Scientist: The target is a cyclophilin TM1367-like domain-containing protein, with this sequence: MNTIIIENEKIGQIRAKLLNNKNPNTVNTIIGNLPRELNLIAWGESLYEKMGLGIPAENTQIDCEVGDIGYWVRGDAMVIFFGKTPRSKNDYPVAASPVNVFAKTGGDCSIFKQFMTFSGTLKAGD

The starting design is a 70-residue minibinder: MSEEKIKKSKKRFFELQKKMVEIADTIDDPEEILKEFEKLKEEYKKKYPGDPGNPLFKDIWELMKDLVYQ

The two are predicted to dock like this:
């Protein structure tokens, strides 16, 4: 499996490439729990949801890039980054604390900026 | 109007979230941090009754608690 899809009625489908070489164990845990419902909420220009998967720290980072999708270890949550967060000093995303980045959006992720909340699905790609 | 209301709410809520991060970074005692978060929440709800962000305080609270408590 090389991609995942984030989908809802407002945006259609956004495909993201799985980063198997960066955080393979995080990738495997995420894909093992697909498909699933998403109920994300905004934290600055990121959307997150506590998932309760218990994924441990793997190859973590705090400075992220627009389009990164990660697992926030301390929050036990999936996060989609698309701009400044409350921790950002500059225009790039900064996570609340260490994150396993496991996927990267392939399209225009600025479409996520419209959401205070996001209801949709996360599923396997082609 | 609905999209404009959401846009304004997101702006106000982002400013609140930045204040919460600043509090968490400058106060050492987790219990004092959480008391300050409670004050911010109550002030926000009083100032902006019916704001689309108000139902989300539970989730933001849990996020910030996870960051504050080790």

Where do they meet?

Colleague: At a patch of target strands and loops, although every structure and binding outcome here is computed, not measured. The binder's helix 1 runs past the target's Met116, Gly44 and Pro86, with binder Lys10 and Gln17 hydrogen bonding to target backbone. Helix 3 covers the target's aromatic Trp43, Tyr48 and Trp72 and reaches its Arg74.

Scientist: Does valine in place of Phe14 make a better or a worse binder?

Colleague: A far better one, by prediction, and it becomes the working design. On helix 1, phenylalanine spreads across the target's Gly44, Lys84, Thr85 and Pro86, while valine touches only Gly44. Binder Leu67 gains contact with target Arg87, though salt bridges from binder Asp25 and Asp66 disappear. Perhaps the smaller side chain lets the helix settle more comfortably against these loops.

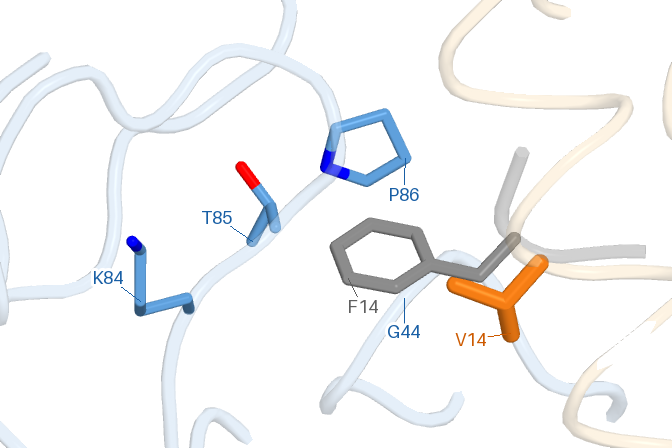
Valine in place of Phe14 beside target Gly44 and Pro86, with the old side chain gray, the new one orange and target residues blue. Each close-up shows one of several predicted models, with close polar atoms joined by dashes; the discussion ignores those that don't recur across predictions.

Scientist: How does phenylalanine in place of Leu63 rank against the working design?

Colleague: Far below it in predicted binding. This helix 3 leucine nestles against the target's Trp43, Tyr48 and Trp72. Phenylalanine keeps those partners and adds Ala96, but binder Leu67 leaves target Arg87. The ring may fit poorly among its present neighbours.

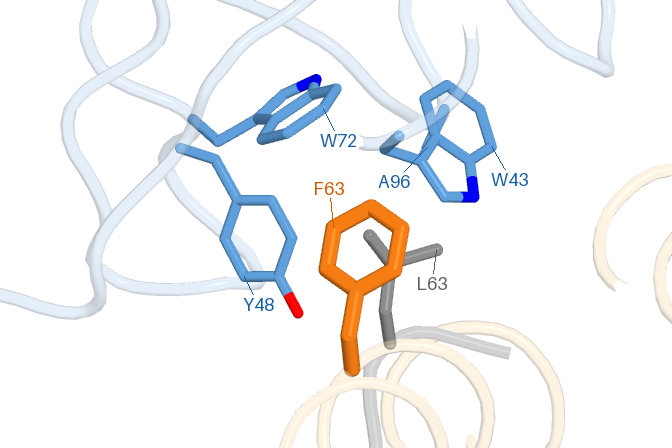
Phenylalanine in place of Leu63, with target Trp43, Tyr48, Trp72 and Ala96.

Scientist: Does tryptophan in place of Leu63 disrupt association?

Colleague: Yes, severely, in the predictions. It hydrogen bonds to target Tyr48 but loses target Trp43, and the backbone hydrogen bond between binder Asp59 and Tyr48 goes too. Its bulk probably prevents it from sitting as leucine does.

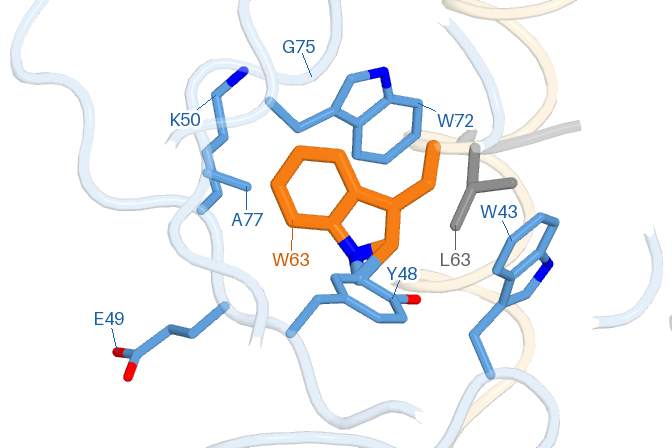
Tryptophan in place of Leu63, with target Trp43, Tyr48 and Trp72.

Scientist: Phenylalanine in place of Gln17, valine in place of Ile60 and arginine in place of Tyr69: keep or toss?

Colleague: Toss; predicted binding is far worse, and the binder cannot be placed reliably. In the working design, Gln17 hydrogen bonds to the backbone of target Ala42 and Gly44, Ile60 rests on target Tyr48, and Tyr69 grazes target Arg74. Phenylalanine cannot make glutamine's bonds, a plausible cause, but the substitutions aren't separated.

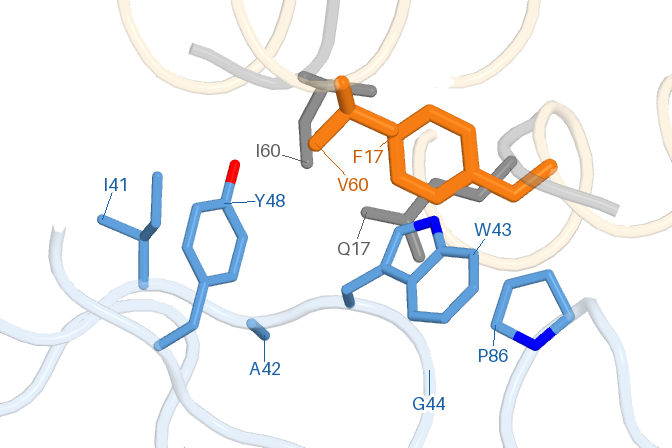
Phenylalanine in place of Gln17 and valine in place of Ile60, with target Ala42, Gly44 and Tyr48.

Scientist: Is the binder better or worse with tryptophan in place of Asp66?

Colleague: Neither; predicted binding stays comparable, so aspartate remains. Near the end of helix 3, Asp66 touches target Arg74 and makes a backbone hydrogen bond with it. Tryptophan exchanges that bond for contact with target Trp72, possibly an even trade.

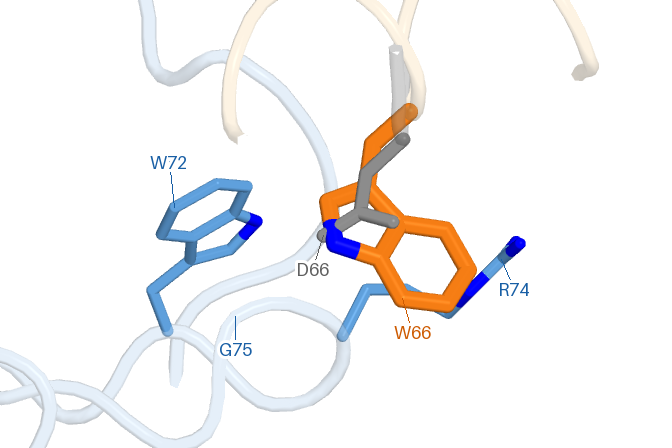
Tryptophan in place of Asp66, with target Trp72 and Arg74.

Scientist: Where does valine in place of Asp66 rank?

Colleague: Above the working design in predicted binding, so it is carried forward. Valine also lies against the target's Trp72 and Arg74, while binder Gln70 loses contact with Arg74. Since tryptophan reaches the same partners without benefit, a compact nonpolar group seems to suit this spot.

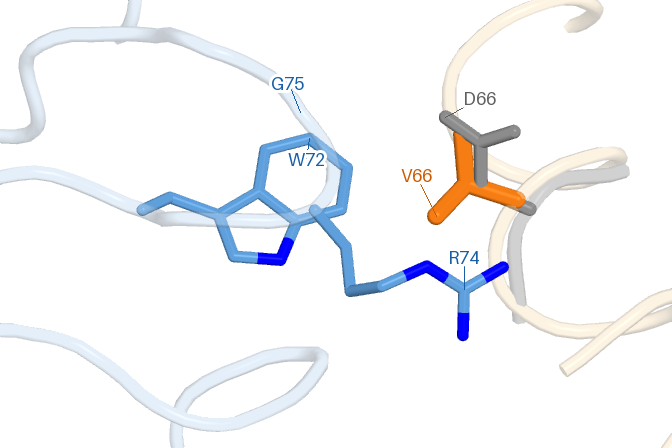
Valine in place of Asp66, with target Trp72 and Arg74.

Scientist: Does methionine in place of Gln17 disrupt association?

Colleague: Yes, it is predicted to weaken it greatly. Methionine still touches the target's Trp43 and Pro86 but forfeits the hydrogen bonds to the Ala42 and Gly44 backbone, and binder Lys10, Val14 and Ile60 lose packing too. The side chains are similar in length, which suggests that glutamine's amide is what matters.

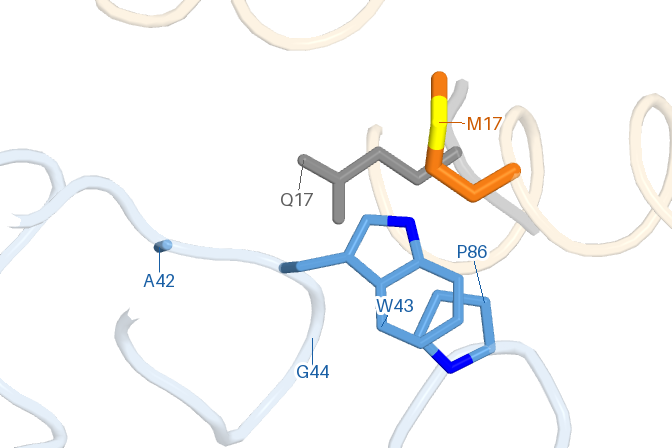
Methionine in place of Gln17, with target Ala42, Trp43, Gly44 and Pro86.

Scientist: Phenylalanine in place of both Val14 and Leu63, with valine in place of Leu67: keep or toss?

Colleague: Toss; computed binding worsens. Phe14 regains the target's Lys84 to Pro86 stretch, Phe63 adds target Ala96, and Val67 meets target Trp72 instead of Arg87 and Ala96. Each phenylalanine is disfavoured in an earlier comparison, but their shares here are unknown.

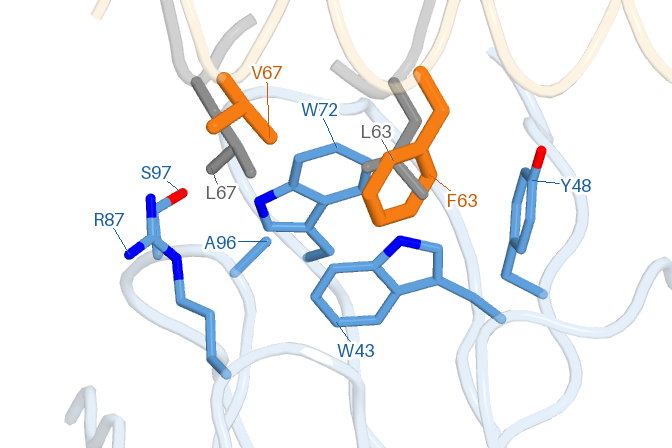
Phenylalanine in place of Leu63 and valine in place of Leu67, with target Trp72, Arg87 and Ala96.

Scientist: Does phenylalanine in place of Leu56 give a better or a worse binder?

Colleague: A worse one, as modelled. From helix 3, leucine contacts the target's Met116 and Thr117. Phenylalanine keeps Thr117 but swaps Met116 for target Ile41, so nonpolar contact with that methionine may be worth preserving.

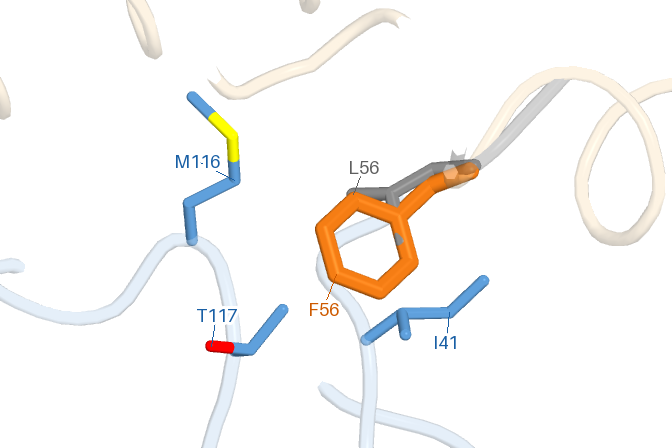
Phenylalanine in place of Leu56, with target Ile41, Met116 and Thr117.

Scientist: How would you rank a design with tyrosine in place of Ile6, phenylalanine in place of Val21 and isoleucine in place of Leu63?

Colleague: Far below the working design, by prediction. Where Ile6 hardly reaches the target, tyrosine hydrogen bonds to the backbone of its Met116 and Thr117. Positions 21 and 63 keep their partners. However, binder Lys10 loses its bond to target Phe115, and binder Gln17 and Lys18 leave target Pro86. Helix 1 may be displaced, though no single substitution can be blamed.

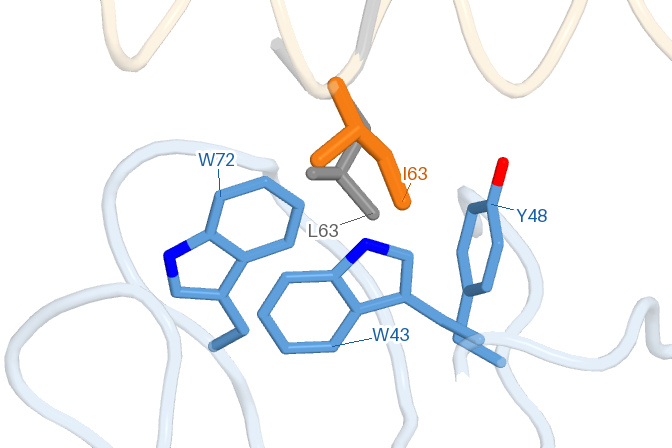
Isoleucine in place of Leu63, with target Trp43, Tyr48 and Trp72.

Scientist: Is association disrupted by asparagine in place of both Lys10 and Val66, with leucine in place of Ile60?

Colleague: Yes, the expected loss is large. Lys10 hydrogen bonds to the backbone of target Lys113 and Phe115, whereas the shorter asparagine only touches target Met116. Leu60 makes scant contact with target Tyr48, and Asn66 trades packing against target Arg74 for a backbone hydrogen bond. Losing lysine's reach could matter, but it isn't isolated.

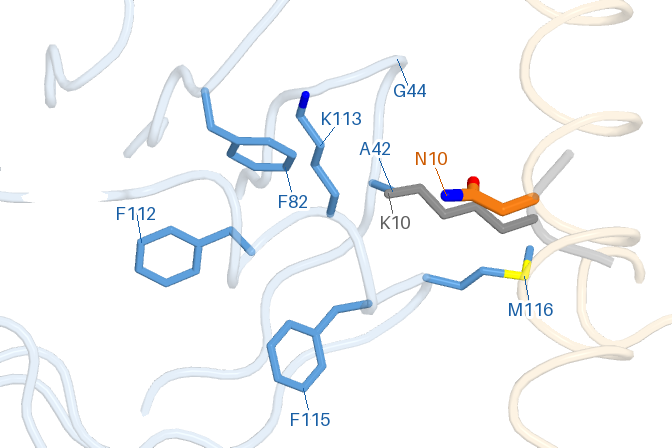
Asparagine in place of Lys10, with target Lys113, Phe115 and Met116.

Scientist: Leucine in place of Phe13: keep or toss?

Colleague: Toss; binding is predicted to worsen. Both residues meet target Met116 from helix 1, but an aromatic ring may pair better with methionine's sulfur. Elsewhere, binder Ile60 loses target Tyr48, while binder Tyr69 gains a backbone hydrogen bond with target Arg74.

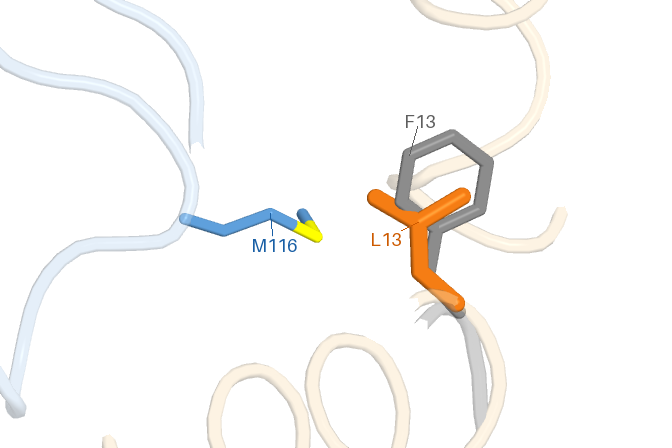
Leucine in place of Phe13, with target Met116.

Scientist: Better or worse with valine in place of Gln17?

Colleague: Far worse in the predictions, with no dependable bound arrangement to inspect. Valine is short and has no amide to offer the backbone of target Ala42 and Gly44. Like the methionine result, this points to a need for those hydrogen bonds.

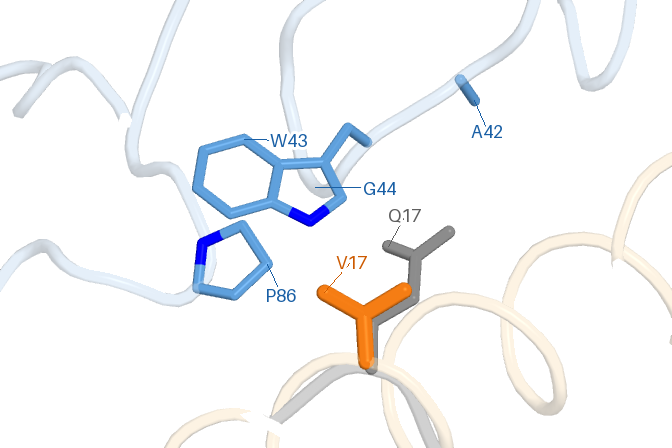
Valine in place of Gln17, laid onto the earlier design's pose, with target Ala42, Trp43 and Gly44.

Scientist: Where does histidine in place of Leu63 stand?

Colleague: Far below the working design in computed binding. It retains leucine's aromatic partners and adds a hydrogen bond to target Trp43. That bond probably doesn't repay the cost of burying a polar ring.

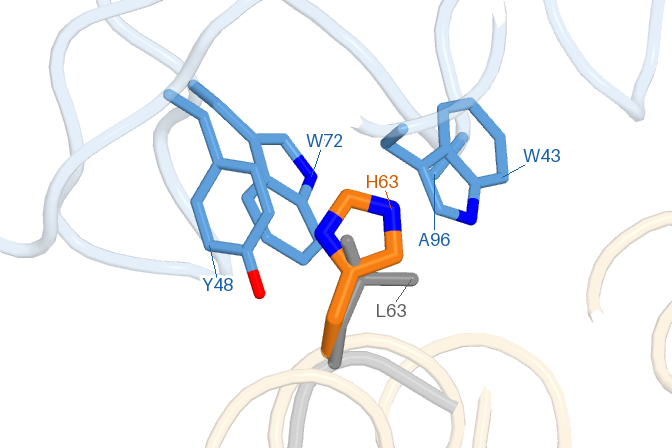
Histidine in place of Leu63, with target Trp43, Tyr48 and Trp72.

Scientist: Do leucine in place of Ile60, methionine in place of Trp61 and phenylalanine in place of Leu63 disrupt association?

Colleague: No, predicted association improves, and all three enter the working design. Phe63 again adds target Ala96 to its aromatic partners. Leu60 only brushes the target's Trp43 and Tyr48, and position 61 has no lasting target contact before or after. Further along, binder Leu67 gains target Trp43, and binder Gln70 hydrogen bonds to the target's Ser97 and Ala96 backbone. Phenylalanine alone fares far worse in the earlier design, so its new neighbours may help accommodate it, though Val66 is also present now.

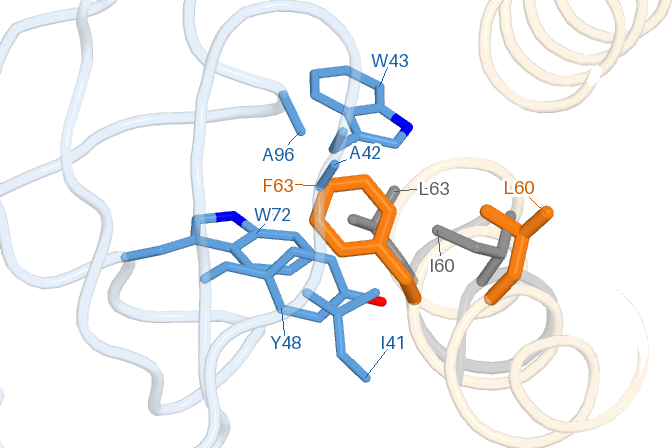
Phenylalanine in place of Leu63 and leucine in place of Ile60, with target Trp43, Tyr48, Trp72 and Ala96.

Scientist: Alanine in place of Glu3: keep or toss?

Colleague: Either; predicted binding is about the same, and glutamate stays. Neither residue, early in helix 1, steadily contacts the target.

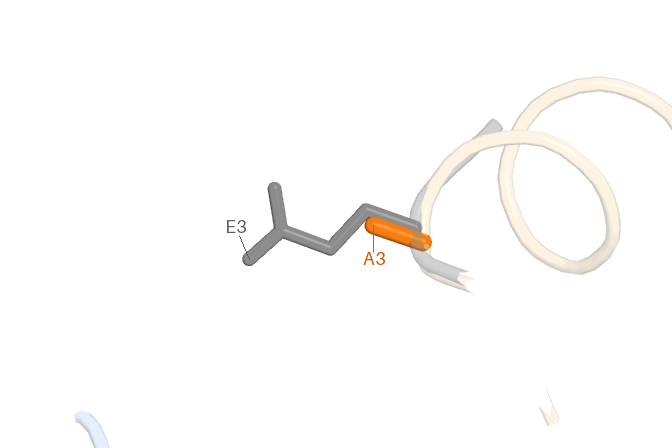
Alanine in place of Glu3, with no target residue close enough to draw.

Scientist: Does isoleucine in place of Lys18 make the binder better or worse?

Colleague: Neither, as modelled, so lysine stays. Both lean on target Pro86 from helix 1, and lysine's hydrocarbon stem presumably serves as well as isoleucine.

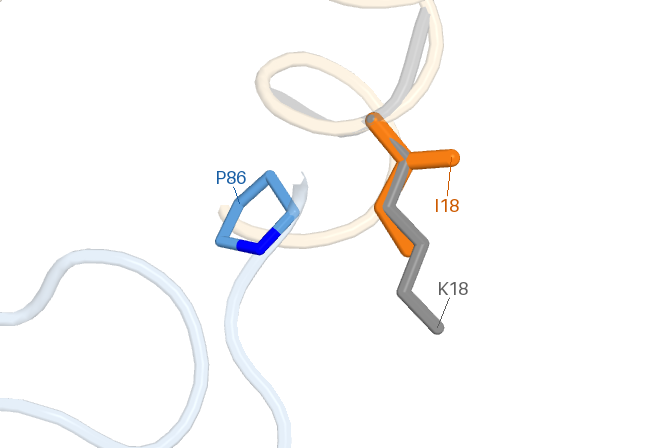
Isoleucine in place of Lys18, with target Pro86.

Scientist: How does isoleucine in place of the binder's Lys41 rank?

Colleague: Level with the working design in predicted binding, and it isn't adopted. This helix 2 position makes no consistent target contact with either side chain.

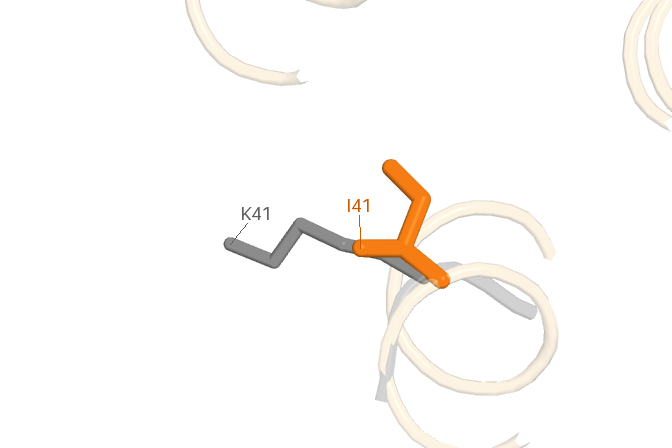
Isoleucine in place of binder Lys41, with no target residue near enough to show.

Scientist: Does lysine in place of Glu22 disrupt association?

Colleague: No, it is expected to be essentially unaffected, and glutamate remains. This helix 1 position has no steady target partner either way, which probably explains why reversing its charge matters little.

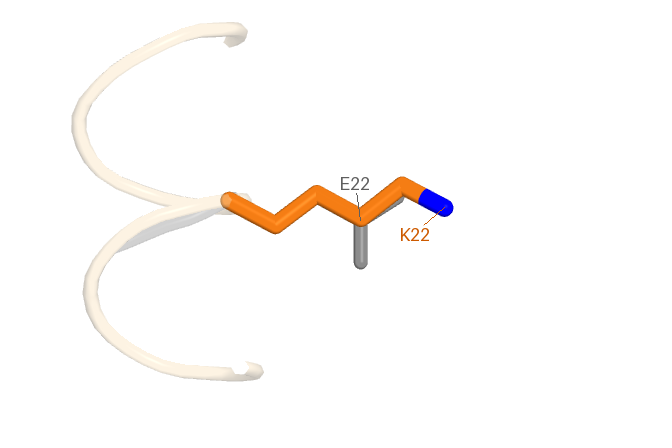
Lysine in place of Glu22, with no target residue in drawing range.

Scientist: Which design is best overall?

Colleague: The one carrying Val14, Leu60, Met61, Phe63 and Val66. It is predicted to bind far better than the start, with a confidently modelled interface. Its sequence is: MSEEKIKKSKKRFVELQKKMVEIADTIDDPEEILKEFEKLKEEYKKKYPGDPGNPLFKDLMEFMKVLVYQ

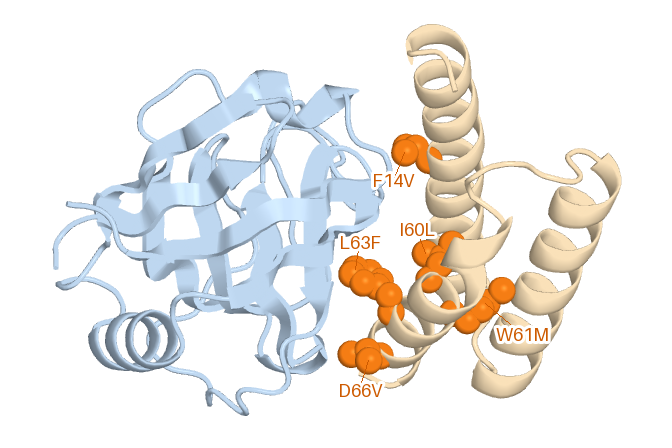
The final complex, with the target pale blue, the binder pale orange and side chains that differ from the start as orange spheres.

Scientist: So what does this target want from a binder?

Colleague: On helix 1, the predictions favor glutamine at 17, bonding to the backbone of target Ala42 and Gly44, a small valine at 14 beside Gly44, and phenylalanine at 13 against target Met116. Lysine at 10, reaching the backbone of target Lys113 and Phe115, probably helps too.

On helix 3, they favor leucine at 56 against target Met116 and a compact nonpolar residue at 66 against target Trp72 and Arg74. Position 63 needs a hydrophobic side chain fitted to the target's aromatic cluster: leucine, or phenylalanine in the company of binder Leu60, Met61 and Val66.

They disfavor nonpolar replacements at 17, phenylalanine at 14 or 56, and tryptophan, histidine or an unaccompanied phenylalanine at 63. The substitutions at binder positions 3, 18, 22 and 41 make little predicted difference.